The target is a tRNA-binding domain-containing protein from an Acidobacteriota bacterium.

Target sequence: MEIELRTATIVTAERVPETDRLMRLEVDTGSEMRQLVAGIAGSYEADELPGLKITVVANLQPATIRGVESNGMVLAANTDDGPVLVTFAKDVPNGARVR

Starting nanobody, numbered sequentially along the chain: QVQLQESGGGLVQAGGSLRLSCAASGNIFIILSSGWYRQAPGKERELVAGIYRNGRETYADSVKGRFTISRDNAKNTVYLQMNSLKPEDTAVYYCAVILRSSGDSTKWSRYWGQGTQVTVSS

Structure prediction before any mutation:
């Protein structure tokens, strides 16, 4: 199976209860909204996330993480100061193929 | 169940300004995001500006510094102030809103306005 990467924008974010690192995101992929779970809460507060453009792995099987369904994966770079979201140097539409 | 009413379009000379409005009415629990899109003949619809619950504003590169999105939450209305207009801004402008009609945090929908024409003459 070939990995499918797409652009998306975060619409809502909240921390997953009783976890230190998990964020529940609702993201706009252009064609649909999706729920994702991402381990970015060590680097981001929930209220700063809406409106940020991100890269999503769009063709993963759904997974359940700490009781929350995740329908994809958010790309982030690991750094000494924690994960940093992968974004785009120029404006891009949602749902564009990233290759 | 939700209606979006756009207004403010029209014909303007290059360098001029227009202010678009979009009022949302109907079965609305909470608006998650509001935005403006545009579509010129023969082109795909593109996002122009967006505003989110946290107040973050986003803009297409082609309009940064010229256009400003804002909102009035009491009126469920979003605005687009368009300054320093150029002929390439000519398009039908659509508002779009992502909202919930109930307190169920997992149920949301996107709604579109009917569009308003903006024509910028050179």
């Amino acid at each position: 199976m070939e990995i499918e990467l797409r652009t998306a924008t975060i619409v809502t974010a909240e921390r997953v209860p009783e976890t230190d690192r998990l964020m529940r995101l609702e993201v706009d992929t252009g064609s649909e909204m999706r729920q994702l779970v991402a381990g970015i809460a060590g680097s981001y507060e929930a209220d700063e996330l809406p409106g940020l453009k991100i890269t999503v792995v769009a063709n993963l099987q759904p997974a359940t993480i700490r009781g929350v369904e995740s329908n994809g994966m958010v790309l982030a770079a690991n750094t000494d100061d924690g994960p940093v979201l992968v974004t785009f140097a120029k404006d891009v539409p949602n749902g564009a193929r990233v290759r | 169940q939700v209606q979006l009413q756009e207004s403010g379009g029209g014909l303007v000379q290059a360098g001029g300004s227009l202010r678009l409005s979009c009022a949302a009415s109907g079965n609305i629990f909470i608006i998650l995001s509001s935005g403006w899109y545009r579509q010129a003949p023969g082109k795909e619809r593109e996002l122009v500006a967006g505003i989110y619950r946290n107040g973050r504003e986003t803009y297409a590169d082609s309009v940064k510094g010229r256009f400003t999105i804002s909102r009035d939450n009491a009126k469920n209305t979003v605005y687009l102030q368009m300054n320093s207009l150029k002929p390439e801004d000519t398009a039908v402008y659509y508002c779009a809103v992502i909202l919930r009609s109930s307190g169920d945090s997992t149920k949301w929908s996107r709604y579109w306005g009917q569009g308003t024409q903006v024509t910028v003459s050179s």

Every structure and every effect on binding described here was computed, not measured.

The first variant carried R56Q in the nanobody's CDR2, and its predicted binding was much weaker than that of the starting design. Arg56 had hydrogen-bonded to the backbone of target Glu48 and Pro50 while lying against Gly51 and Leu52. With glutamine, the model found no reliable placement for the nanobody. The shorter, neutral side chain probably could not match arginine's reach to the backbone carbonyls of this part of the target.

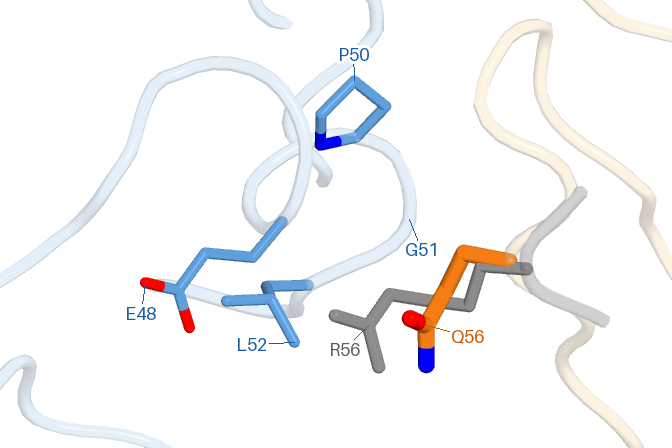
R56Q overlaid on the earlier pose near target Glu48, Pro50, Gly51 and Leu52, with the old side chain gray, the new one orange and target residues blue. Each close-up shows one of several predicted models, with close polar atoms joined by dashes; the text goes by what most predictions agree on, which may be fewer bonds.

Next, Y52F and T58I in CDR2 were combined with L99Q and D104S in CDR3. This variant came out ahead in the prediction and became the best design so far. Phe52 kept the tyrosine's contacts with target Thr9, Val11, Pro50 and Gly51, and Ile58 rested on Gly51 as threonine had. Both mutations removed a hydroxyl, which may suit this largely nonpolar patch. Positions 99 and 104 made no lasting target contact before or after, but the nanobody's Arg100 gained a salt bridge to target Glu26. The gain could not be assigned to any one mutation, and all four were carried forward.

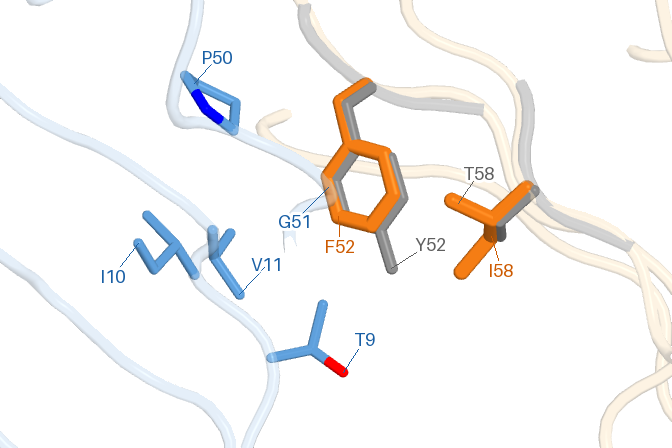
Y52F and T58I beside target Thr9, Val11, Pro50 and Gly51.

F52Y, together with Q99A, S104T and T106S in CDR3, was predicted to diminish binding sharply. The complex no longer had a well-defined arrangement. Of the replaced residues, only Phe52 had been firmly engaged, while Thr106 had just grazed target Glu26. That made the restored hydroxyl at position 52 a suspect, although this variant could not single it out.

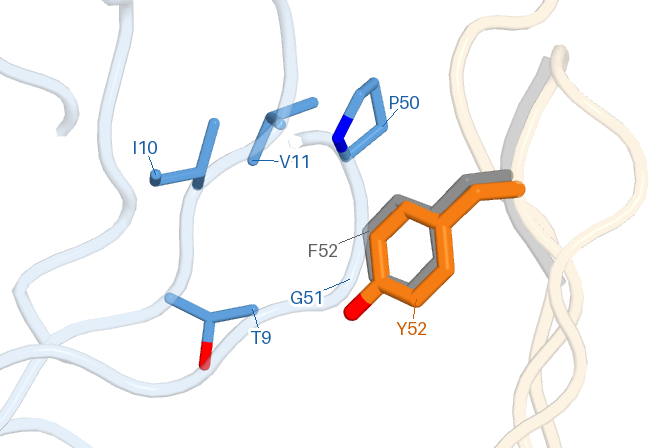
F52Y with target Thr9, Val11, Pro50 and Gly51.

A variant with N54Y, R56F, W108N and R110N was far inferior by the score, and its docking was uncertain. In CDR2, Asn54 had hydrogen-bonded to the backbone of target Asp47 and Pro50, and bulky rings now replaced both it and Arg56. In CDR3, Trp108 had covered target Glu26 and Met33 and hydrogen-bonded to Glu26, while Arg110 had formed a salt bridge with Asp28. Both loops probably lost their hold at once.

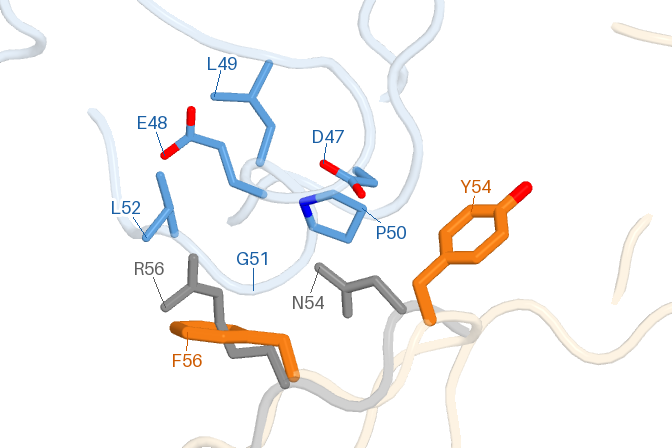
N54Y and R56F overlaid on the earlier pose near target Asp47, Glu48, Pro50, Gly51 and Leu52.

The CDR1 mutations L32P and S33L, joined by F52W and I58L, were expected to hurt a great deal. Leu32 had sat against target Val11 and Thr12, with Ser33 at the fringe of Val11. No dependable binding mode emerged. Proline may have distorted the loop, and the larger residues at 33 and 52 may have crowded the space around target Val11.

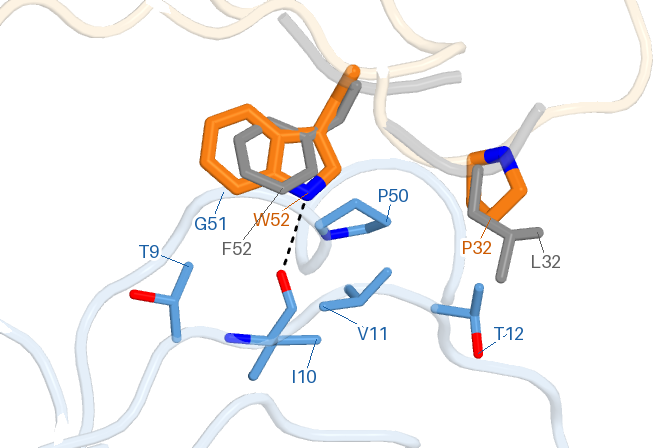
F52W and L32P near target Thr9, Val11, Thr12, Pro50 and Gly51.

With L32V, I98P, R100K and W108I, the nanobody fell far behind in the prediction and could not be positioned with confidence. Ile98 and Trp108 had both leaned on target Met33, and Arg100 had paired with Glu26. Lysine kept the positive charge, but isoleucine offered neither the broad face of tryptophan nor its hydrogen-bonding NH. Proline may also have bent CDR3 out of shape.

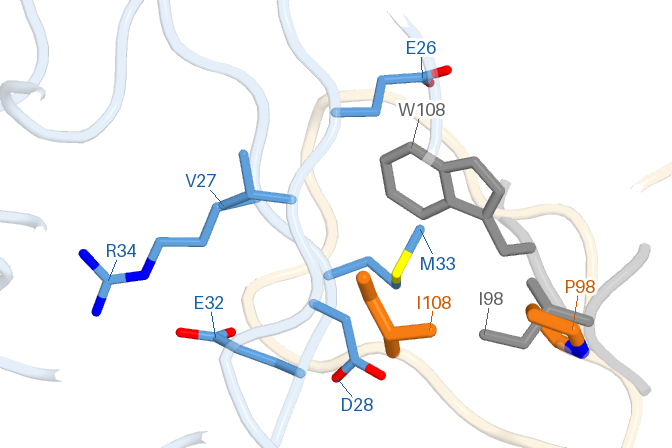
W108I and I98P overlaid on the earlier pose near target Glu26, Asp28 and Met33.

Predicted binding was much weaker for the combination of S33N, F52Y, I98N and W108L. The model did not settle on an interface. A polar asparagine at 98 and a smaller leucine at 108 plausibly left target Met33 poorly covered, though the added polarity at nanobody positions 33 and 52 could also have contributed.

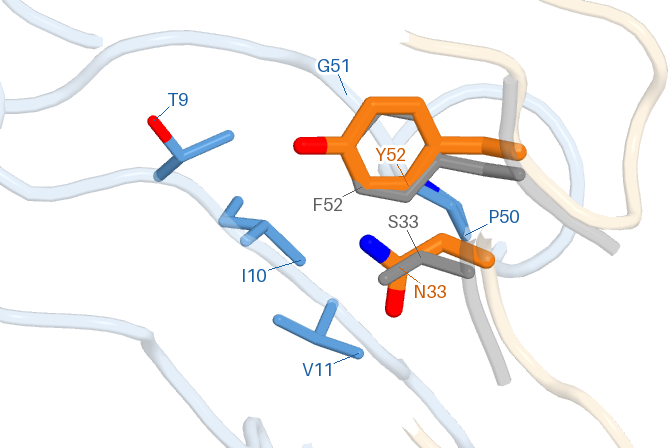
F52Y and S33N beside target Thr9, Val11, Pro50 and Gly51.

R56S, I58V, R100K and R110M together were predicted to cause a large loss of binding, leaving the nanobody's orientation unresolved. Serine was probably too short for the backbone hydrogen bonds of Arg56, and uncharged methionine could not reproduce the salt bridge from Arg110 to target Asp28. The more conservative mutations at 58 and 100 could not be judged in this company.

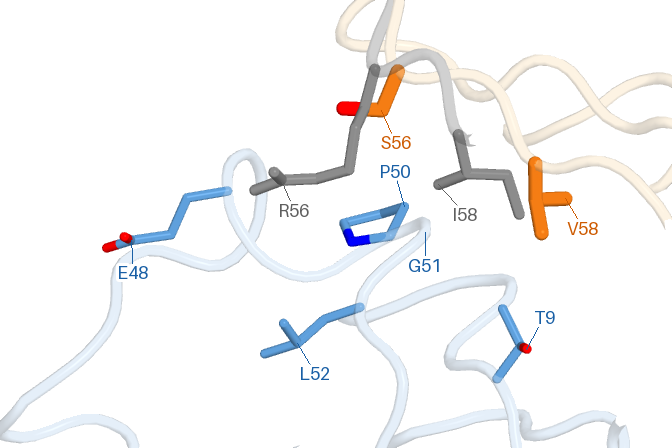
R56S and I58V near target Glu48, Pro50, Gly51 and Leu52.

F52Y was then made alone, and it was far inferior by the score. Tyr52 still met target Val11, Pro50 and Gly51, but the contact with Thr9 was gone. The extra hydroxyl may have been awkward to accommodate there, nudging the ring aside. Tyrosine had reached Thr9 in the starting design, so its fit seemed to depend on its surroundings. With Ile58 and the other retained mutations present, the prediction clearly preferred phenylalanine.

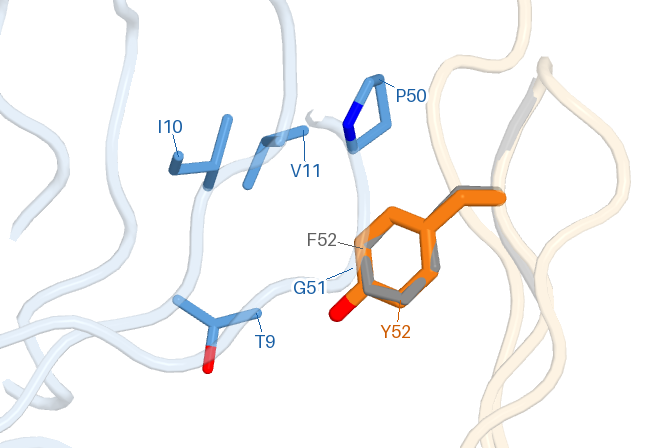
F52Y next to target Thr9, Val11, Pro50 and Gly51.

A set comprising S33D, F52L, R56K and I98L was expected to hurt binding severely. No trustworthy complex was obtained, even though most of these mutations kept the residue's general character. Leucine lacks the flat ring that Phe52 had laid on the target, and lysine lacks the forked hydrogen-bonding tip of Arg56. Aspartate also brought a charge close to nonpolar target Val11. Any of these could have mattered.

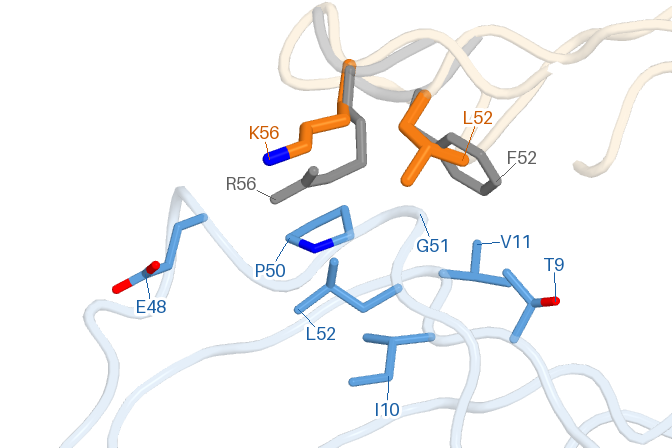
F52L and R56K overlaid on the earlier pose near target Thr9, Val11, Glu48, Pro50, Gly51 and Leu52.

The single CDR3 mutation T106S was predicted to boost binding greatly, and this variant became the best design so far. Whereas Thr106 had only brushed target Glu26, Ser106 formed a hydrogen bond with Gln35. Losing the methyl group presumably let the hydroxyl approach at a better angle. CDR2 also adjusted: Arg56 moved its side-chain contacts from target Gly51 and Leu52 to Glu48 and Pro50, and Asn54 gave up its hydrogen bond to the Pro50 backbone. T106S had appeared earlier alongside F52Y, Q99A and S104T, which showed how companions can mask a favorable mutation.

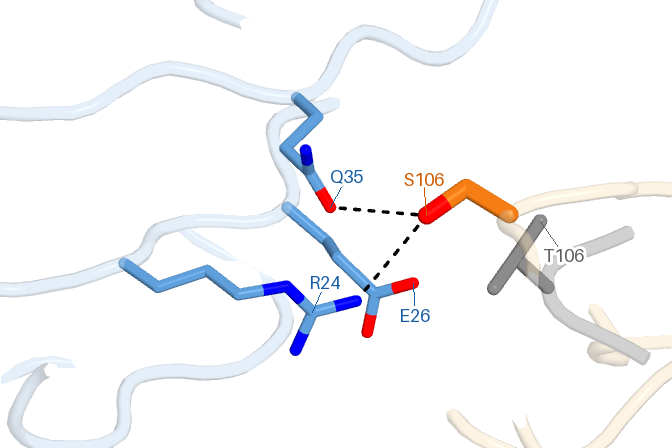
T106S with target Arg24, Glu26 and Gln35.

S33G, made in CDR1 of this new design, came out far behind in the prediction. The light touch of Ser33 on target Val11 disappeared. In CDR2, Arg56 left target Glu48 and returned to Gly51 and Leu52, while Asn54 regained its bond to the Pro50 backbone. These small shifts did not readily explain so large a drop, though glycine may have loosened the loop that holds Leu32.

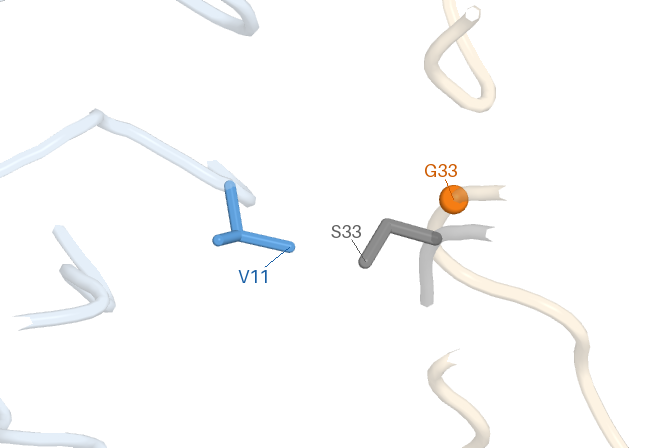
S33G beside target Val11.

For R56S, I58T, S106V and W108V, predicted binding was much weaker and the docked position was in doubt. Valine at 106 had no hydroxyl to offer target Gln35. At 108 it replaced a ring that by now spanned target Glu26, Met33, Arg34 and Gln35. CDR2 simultaneously lost its long arginine and the isoleucine over target Gly51, so the cause may have been spread across both loops.

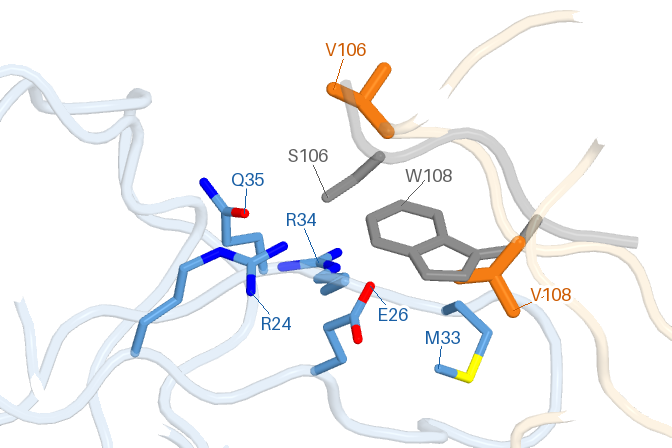
W108V and S106V overlaid on the earlier pose near target Glu26, Met33, Arg34 and Gln35.

On its own, R100I in CDR3 was predicted to diminish binding greatly, with no convincing placement of the nanobody. Arg100 had formed a salt bridge with target Glu26 while sitting near the like-charged Arg24. Isoleucine removed both the attraction and the possible repulsion, and the result suggested that the salt bridge outweighed the unfavorable neighbor.

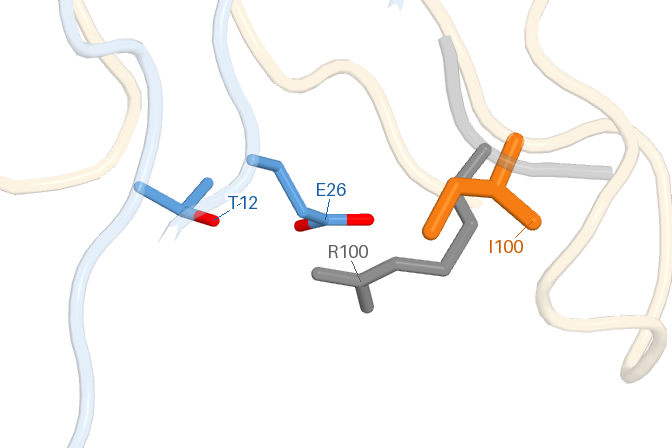
R100I overlaid on the earlier pose near target Thr12 and Glu26.

The variant bearing L32D, F52Y, I58Y and R110D ranked far lower by the score. It docked in a different way, with Asp32 making no persistent target contact. Tyr52 now hydrogen-bonded to target Arg15 and the backbone of Asp20, Tyr58 lay against Arg15, and Asp110 paired with Arg66. At the original site, the aspartates would have put negative charge against target Val11 and opposite Asp28, which may have driven the move. The new polar contacts evidently did not make up for those abandoned.

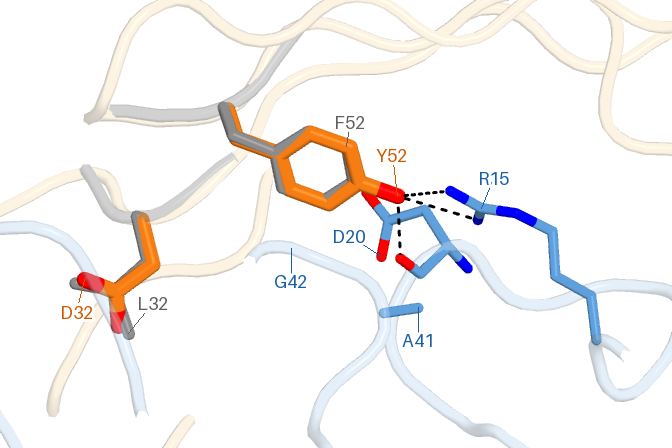
F52Y and L32D near target Arg15, Asp20, Ala41 and Gly42, with the earlier nanobody overlaid on the variant's pose.

L32F, I58Y, R100P and W108L in combination were expected to hurt substantially, and the model could not place the nanobody reliably. Both Arg100 and Trp108 had bonded to target Glu26, and neither replacement side chain could do so. The rings at 32 and 58 may also have been too bulky for the spots that leucine and isoleucine had filled.

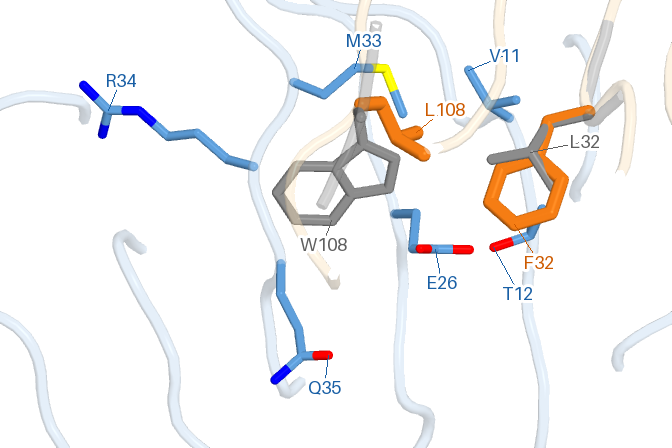
W108L and L32F overlaid on the earlier pose near target Val11, Thr12, Glu26, Met33, Arg34 and Gln35.

The best design overall carried Y52F, T58I, L99Q, D104S and T106S. Its predicted binding was much stronger than that of the starting nanobody, and its interface was modelled with confidence.

Final sequence: QVQLQESGGGLVQAGGSLRLSCAASGNIFIILSSGWYRQAPGKERELVAGIFRNGREIYADSVKGRFTISRDNAKNTVYLQMNSLKPEDTAVYYCAVIQRSSGSSSKWSRYWGQGTQVTVSS

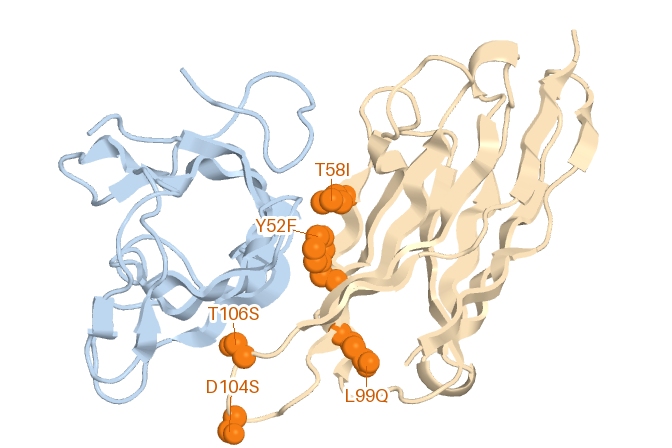
The whole final complex, with the target pale blue, the nanobody pale orange and side chains that differ from the start as orange spheres.

Against this target, the predictions favored a binder that engaged two neighboring regions. On the patch formed by target Thr9, Val11, Thr12, Pro50 and Gly51, they favored nonpolar side chains: Leu32, Ile58 and especially Phe52 rather than tyrosine. Beside it, Asn54 and the long Arg56 supplied hydrogen bonds to the target backbone at Asp47 and Pro50. In the second region, Arg100 and Arg110 matched the negative charges of target Glu26 and Asp28, Ile98 and the broad ring of Trp108 covered Met33, and the small Ser106 reached Gln35.

Single mutations gave the firmest evidence, supporting Ser33, Phe52, Arg56, Arg100 and Ser106, while the other preferences rested on contacts and on mutations made in groups. The predictions argued against glycine at 33, a ring hydroxyl at 52, threonine's extra methyl at 106, and uncharged replacements at 56 or 100. More tentatively, they disfavored shrinking Trp108, putting prolines in the contacting loops, and facing the target's nonpolar or acidic surfaces with negative charge.